# Residue edits in a minibinder for a GntR family transcriptional regulator

The target is a GntR family transcriptional regulator from Bacillota.

Target sequence, which may cover only one domain of the protein: MKGSDDLAWEFSNEKPIYVQVSDQIVSGILTGSFKMGEKLPSVREFAVIAAVNPNTIQKALSELESVGLIETQRNTGKYVTQEGSIIEMARKKRGEFLAVEFLRSMAALGYTNDQTIRLLEEAKNGEVMTDERSDA

Starting binder sequence: SDFYLDFYLFLYFLGMMREIRRFLRRNGADNGGEPSPEDRREIRRIKRKYYRKARRFKEEYLEYEREQDRRRRRRQ

In silico complex, binder last:
């Protein structure tokens, strides 16, 4: 059974479902929920988890294989790549994009970069009233 | 607004670089050797392959957004 803290598959109407499925799997790889070299859930298992058509899962996995995050082993299934450098570069880029987006959001609220950094330091040294941030 | 799109385009770039690097290692033209004309042709093939993959992804992504716009207008 997947744990309730692992059940974070939410989809919007703003992006193709297969892209959002891909993003959930990428997030699992980059955070380590799917470990380097680990066998991934099957297409059927992913379809149940995500509540989507198996063809959507197949398309998402095919995209991730073509970029090198996933590898197929003949007759056994699909696995997270063993090339840690690919995962590390993707994780760094994901983090860079998230940081830029956060800075833009804070600037829209009127924060300077220095003020935003100070706020982040306060959050690091003590929780700023959020239990949802414990899901790492 | 689309760091989803930009992120996945970056992933295609990583895939391309990985395949080129693997090809060059297999052929002994890794860091110091000049690629042969055959090697240059294969590198161009790899680049074109990943460009097509990235372009197809981008086109599908953007077409989805346009179709959602059209559906919203028709419902009004």
């Amino acid at each position: 059974m997947k744990g309730s803290d692992d059940l974070a598959w939410e989809f919007s109407n703003e992006k193709p479902i297969y892209v959002q499925v891909s993003d959930q799997i990428v997030s699992g790889i980059l955070t380590g929920s799917f470990k380097m070299g680990e066998k991934l859930p099957s297409v059927r298992e992913f379809a149940v988890i995500a509540a989507v058509n198996p063809n959507t899962i197949q398309k998402a996995l095919s995209e991730l294989e073509s970029v090198g995050l996933i590898e197929t082993q003949r007759n056994t299934g699909k696995y997270v790549t063993q090339e840690g450098s690919i995962i590390e570069m993707a994780r760094k880029k994901r983090g860079e994009f998230l940081a830029v987006e956060f800075l833009r959001s804070m600037a829209a609220l009127g924060y300077t970069n220095d003020q935003t950094i100070r706020l982040l330091e306060e959050a690091k040294n003590g929780e700023v009233m959020t239990d949802e941030r414990s899901d790492a | 607004s689309d760091f989803y799109l930009d992120f996945y385009l970056f992933l295609y770039f990583l895939g391309m670089m990985r395949e080129i690097r693997r090809f060059l290692r297999r052929n002994g033209a890794d860091n110091g050797g000049e690629p042969s004309p055959e090697d240059r042709r294969e590198i161009r093939r790899i680049k074109r392959k990943y460009y097509r993959k990235a372009r197809r992804f981008k086109e599908e992504y953007l077409e989805y957004e346009r179709e959602q716009d059209r559906r919203r207008r028709r419902r009004q």

All structures and binding effects here are computed rather than measured, and they may be mistaken.

## Y64N

Predicted affinity for the target decreases following Y64N, relative to the reference, which is the best design so far and at this point the starting binder. Y64, on the binder's second helix, lies along a target loop, resting against K15 and P16 and hydrogen bonding to the backbone of N13. Asparagine keeps only the contact with P16. Although its amide can form hydrogen bonds, it is probably too short to reach the same backbone and too small to cover the loop as the ring does. Y64 is retained.

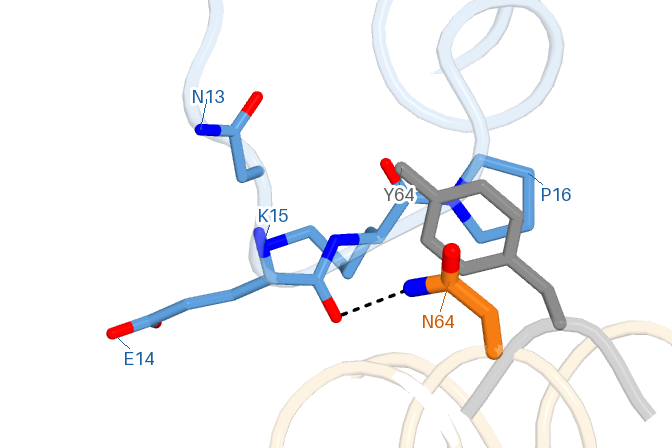
Y64N beside target residues N13, E14, K15 and P16, with the old side chain in gray, the new one in orange and the target's residues in blue. Each close-up shows one of several predicted models, with close polar atoms joined by dashes; some don't hold up in repeat predictions, and the text doesn't count them.

## R18F

Provided R18F is present, the binder's hold on the target is predicted to tighten. R18, on the first helix, forms a salt bridge with target E83 and lies against E83 and I86. Phenylalanine stays in contact with both and extends to S85 and M89 on the adjoining target helix. The salt bridge disappears, as does another between binder R22 and E83. Covering the nonpolar side chains of I86 and M89 appears to be worth more than these ion pairs, which must compete with water. R18F is carried forward into the reference.

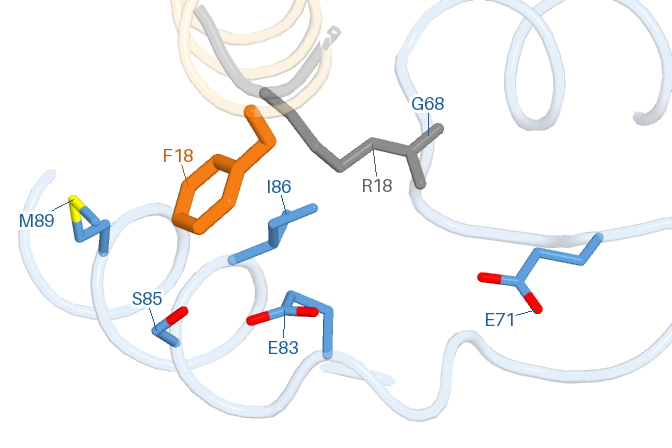
R18F with nearby target residues, including E83, S85, I86 and M89.

## L14F

What the L14F mutant does to predicted binding, relative to the reference, is reduce it sharply. L14 sits one helical turn from binder F18 and fits against target I86, M89 and A90. Phenylalanine keeps I86 and M89 but loses A90, and its neighbors shift: binder F18 parts from target S85 and M89, and binder L11 from target L69. A new contact between binder F10 and target M89 does not make up for this. The likely explanation is that the rigid ring is too bulky for the site and disturbs the surrounding fit. L14 stays.

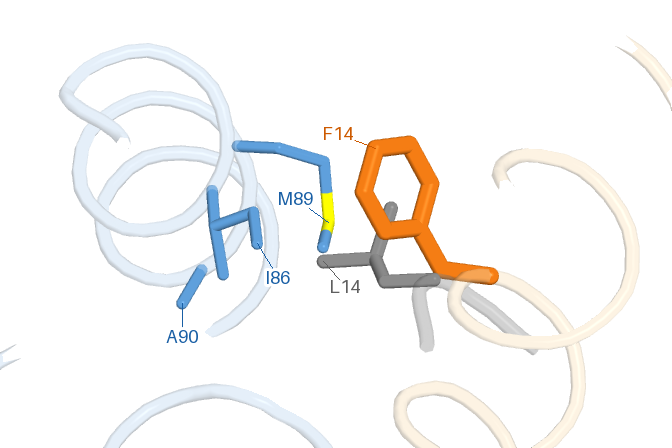
L14F next to target residues I86, M89 and A90.

## Y50H

For Y50H, the computed verdict on binding is neutral. In the reference, Y50 on the second helix only grazes target S66, and histidine does the same. Exchanging one polar ring for another plausibly matters little when neither is well engaged with the target. The edit is not adopted.

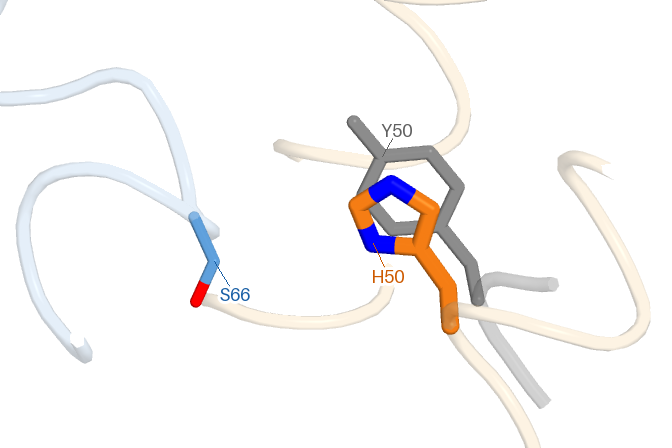
Y50H near target residue S66.

## F7V

Swapped into the reference, F7V is predicted to impair binding. F7, near the start of the first helix, lies among target V26, R94 and F97, a setting suited to a ring that can meet aliphatic carbons and another aromatic side chain. Valine makes only glancing contact with target D23 and R94.

Nearby, binder D6 leaves target F97, binder Y4 meets target Q20, and binder Y8 gains contact with target V19 while trading a hydrogen bond to the D23 backbone for one to S22. These adjustments apparently cannot replace the surface that the ring covered. F7 is kept.

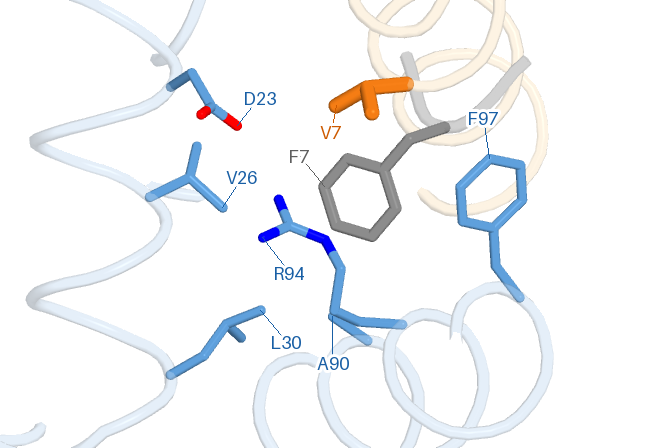
F7V among target residues including D23, V26, R94 and F97.

## F18D

The binder is altered by F18D, and its predicted grip on the target is thereby loosened. Of the patch that F18 covers, formed by target E83, S85, I86 and M89, aspartate rests only against I86. It also brings a negative charge near the carboxylate of E83. Lost nonpolar contact and electrostatic repulsion may both contribute, and this mutant cannot separate them. The reference keeps F18.

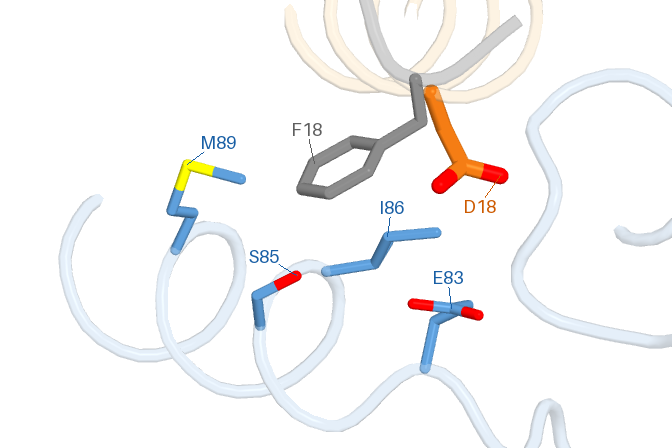
F18D with target residues E83, S85, I86 and M89.

## F18K

Affinity is again expected to fall below that of the reference following F18K. Lysine stays against target E83, forms a salt bridge with E71 on a target strand and hydrogen bonds to the backbone of G68. Binder R22 also pairs with E71. The cost is the contact that phenylalanine makes with target S85, I86 and M89.

Arginine, aspartate and lysine thus all fare worse than phenylalanine here, although both basic residues find acidic partners. This suggests that covering the nonpolar patch matters more than complementing the charges around it. F18 remains.

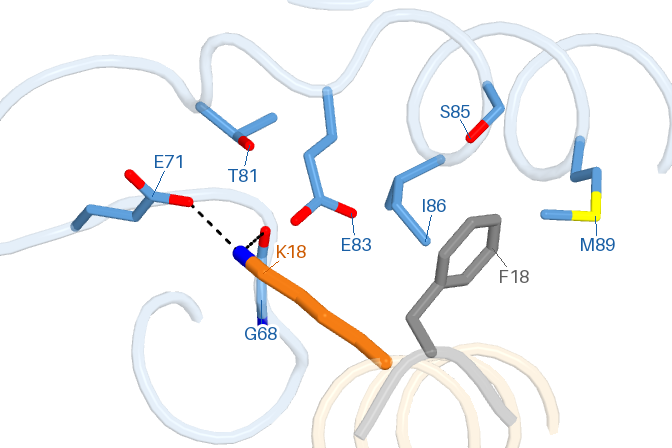
F18K with surrounding target residues, including G68, E71, E83, I86 and M89.

## D30E

With D30E present, the binder's modelled hold on the target is about as firm as before. Position 30 lies in a binder loop, and neither acidic side chain makes lasting contact with the target. Elsewhere, binder E60 comes near the similarly charged target E63, without evident cost. Little effect is to be expected from lengthening a side chain by one carbon outside the interface, and D30 is left in place.

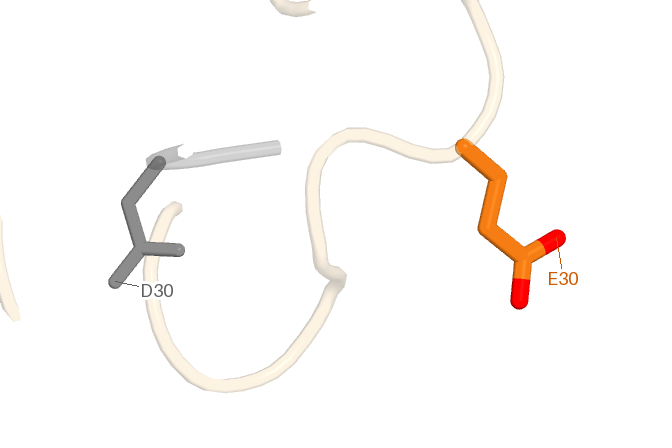
D30E, with the old binder laid onto the new pose and no target residue close enough to be drawn.

## L14W

The L14W mutant greatly reduces predicted binding relative to the reference. Like phenylalanine at this position, tryptophan touches target I86 and M89 but gives up the contact that leucine makes with A90. Binder F18 again loses target S85 and M89, and binder L11 loses target L69. New contacts, from binder F10 to target M89 and from binder L11 to target A90, do not rescue the mutant.

The similar response to both aromatic residues supports a limit on size or shape. Hydrophobicity alone seems insufficient, and an oversized residue here appears to displace the useful ring at position 18. L14 is retained.

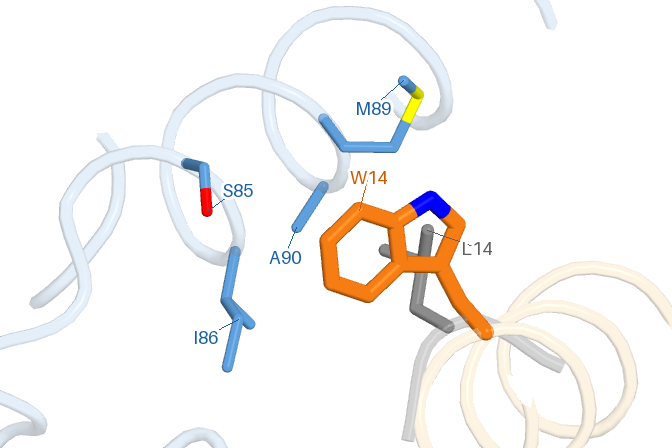
L14W beside target residues S85, I86, M89 and A90.

## Y50Q

Looking at Y50Q, the predicted verdict is favorable. Where Y50 only brushes target S66, glutamine forms a hydrogen bond to that residue's backbone. Its flexible side chain may present a polar group at an angle that neither tyrosine nor histidine readily adopts in this design.

Other contacts move as well: binder Y8 gains a hydrogen bond to target D23, while binder F3 and L11 lose touch with target R94 and L69, respectively. The improvement may therefore not come from the local bond alone. Y50Q joins R18F in the reference.

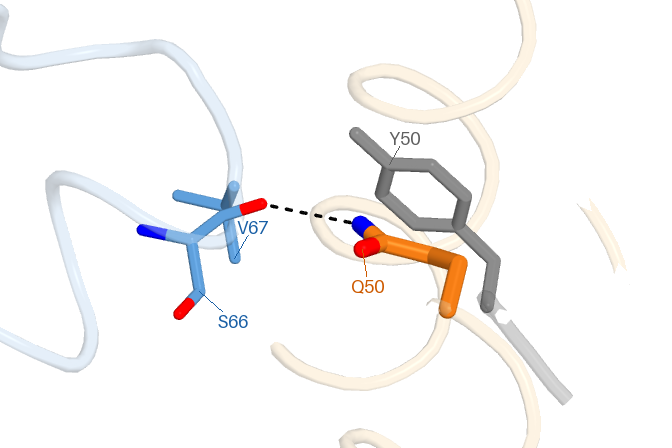
Y50Q near target residues S66 and V67.

## Y4T

Introduced into the reference, Y4T boosts predicted binding. Y4, at the beginning of the first helix, leans against target K15 and D23. Threonine gives up D23 but stays against K15 and adds a hydrogen bond to it. Binder Y8, one turn along, gains a hydrogen bond to target S22, and binder Y12 settles against target S66, while contacts from binder Y8 to target V26 and binder Y64 to target E14 are lost.

A small polar residue may suit this charged spot and let the helix seat its tyrosines more favorably. Y4T is carried forward with R18F and Y50Q.

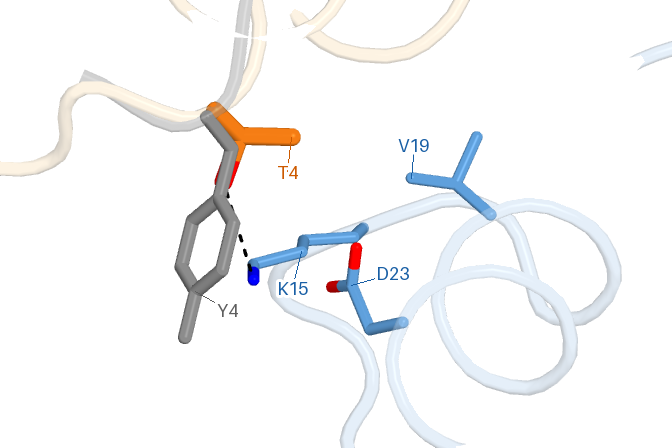
Y4T with target residues K15, V19 and D23.

## E60D

When the binder is altered by E60D, its predicted grip stays much as it was. E60, on the second helix, hydrogen bonds to target Y18 and forms a salt bridge with target K59. Aspartate preserves both interactions despite being shorter, which suggests that the carboxylate matters more than its exact reach. A salt bridge between binder R56 and target E63 is lost without apparent penalty. The reference keeps E60.

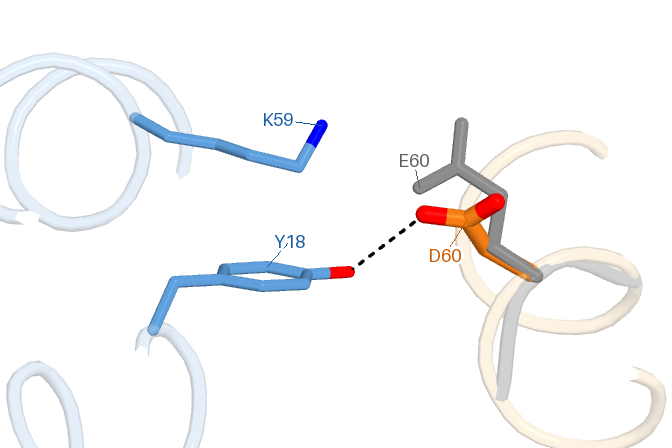
E60D next to target residues Y18 and K59.

## S1H

Computed affinity is maintained following S1H. The binder's first residue lies ahead of the first helix, where serine skims target E101 and R104 and histidine skims only R104. The backbone of binder F3 gains a hydrogen bond to target E101, but no clear benefit follows. This terminus is probably too loosely engaged for the exchange to matter, and S1 stays.

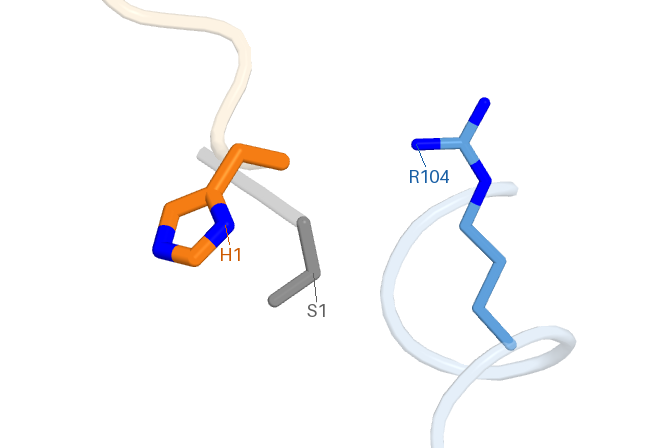
S1H near target residue R104.

## R21K

With R21K in place, the binder is expected to hold the target about as well as the reference does. Position 21 belongs to the first helix, but neither arginine nor lysine engages the target consistently there. The edit conserves the positive charge and leaves the interface contacts unchanged, in keeping with its neutral outcome. It is not carried forward.

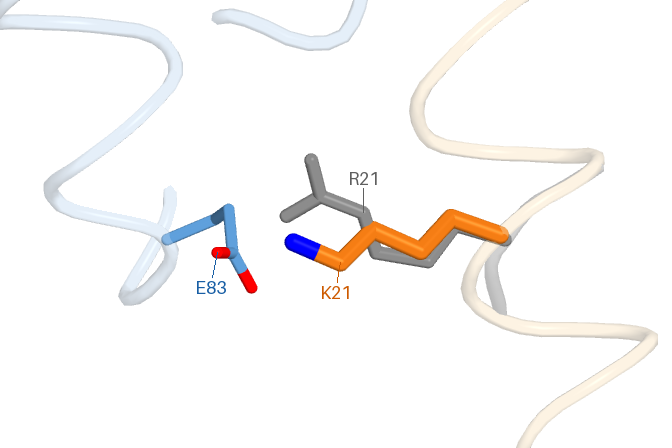
R21K shown with target residue E83.

## F7Y

The F7Y mutant does essentially nothing to predicted binding. Tyrosine keeps the contacts of phenylalanine with target R94 and F97, exchanges V26 for K93, and hydrogen bonds to the backbone of target A90. The salt bridge from binder R56 to target E63 is again absent.

The new hydrogen bond may simply offset the lost contact with V26 and the cost of taking a hydroxyl out of water. Together with the poorer predicted binding of F7V, this points to a need for a ring, or comparable bulk, at this position. F7 remains.

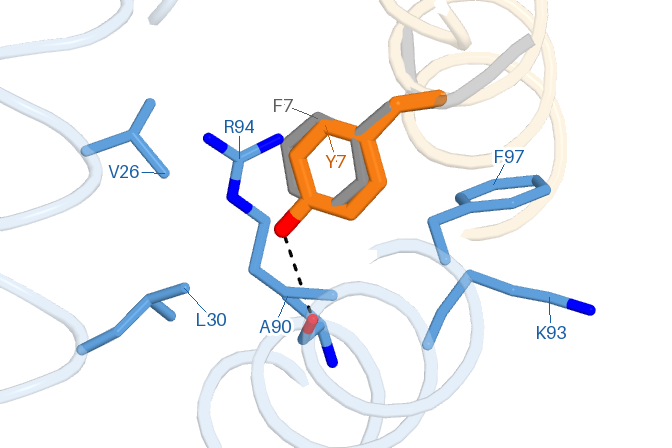
F7Y among target residues including V26, A90, K93, R94 and F97.

## Y12M

For Y12M, the modelled verdict on binding is unfavorable. Y12, on the first helix, hydrogen bonds to target E63 and rests against S66 and V67. Methionine has no hydroxyl to donate that bond and keeps only V67. Binder Y8 also loses its hydrogen bond to target S22, and binder R56 its salt bridge to target E63, while the backbone of binder F3 gains a bond to target E101.

Because the R56 bridge also disappears in neutral mutants, the likelier cause is the loss of tyrosine's combined polar and nonpolar fit, perhaps compounded by the change at Y8. Y12 is retained.

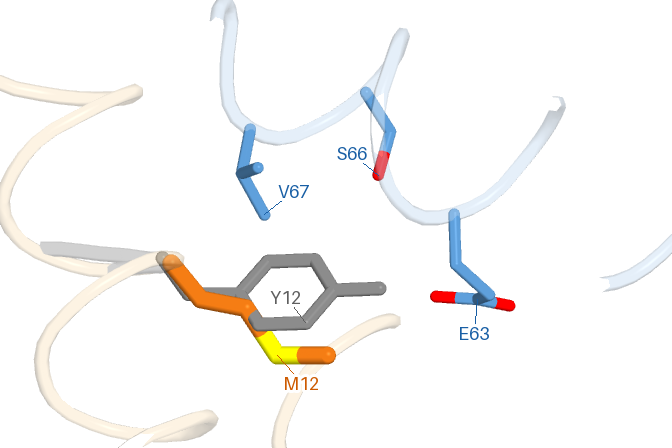
Y12M beside target residues E63, S66 and V67.

## The final design and what the target favors

The best design overall combines Y4T, R18F and Y50Q. It is predicted to bind far better than the starting binder, and its interface is modelled with confidence.

Final binder sequence: SDFTLDFYLFLYFLGMMFEIRRFLRRNGADNGGEPSPEDRREIRRIKRKQYRKARRFKEEYLEYEREQDRRRRRRQ

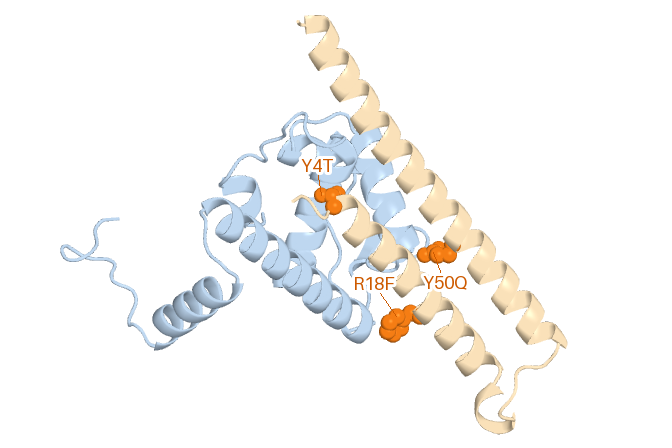
The whole final complex, with the target in pale blue, the binder in pale orange and the side chains that differ from the start as orange spheres.

The predictions favor a first helix whose nonpolar side chains are sized to their sites. Binder position 7 prefers phenylalanine or tyrosine against target R94 and F97, position 14 leucine against target I86, M89 and A90, and position 18 phenylalanine across target S85, I86 and M89. Binder F3, Y8, F10, L11, F57 and Y61 also line the modelled interface, although no edit tests them directly.

Around these contacts, the predictions favor well-placed hydrogen bonds: from binder T4 to target K15, binder Y12 to target E63, binder Q50 to the backbone of target S66, and binder Y64 to the backbone of the target loop around N13. Either acidic residue serves at binder position 60, facing target Y18 and K59, and the edits tried at positions 1, 21 and 30 make little difference.

The changes that the predictions argue against are a small side chain at binder position 7, a charge at position 18, replacement of Y12 or Y64 by residues that lose their hydrogen bonds and contact area, and above all a bulky aromatic ring at position 14.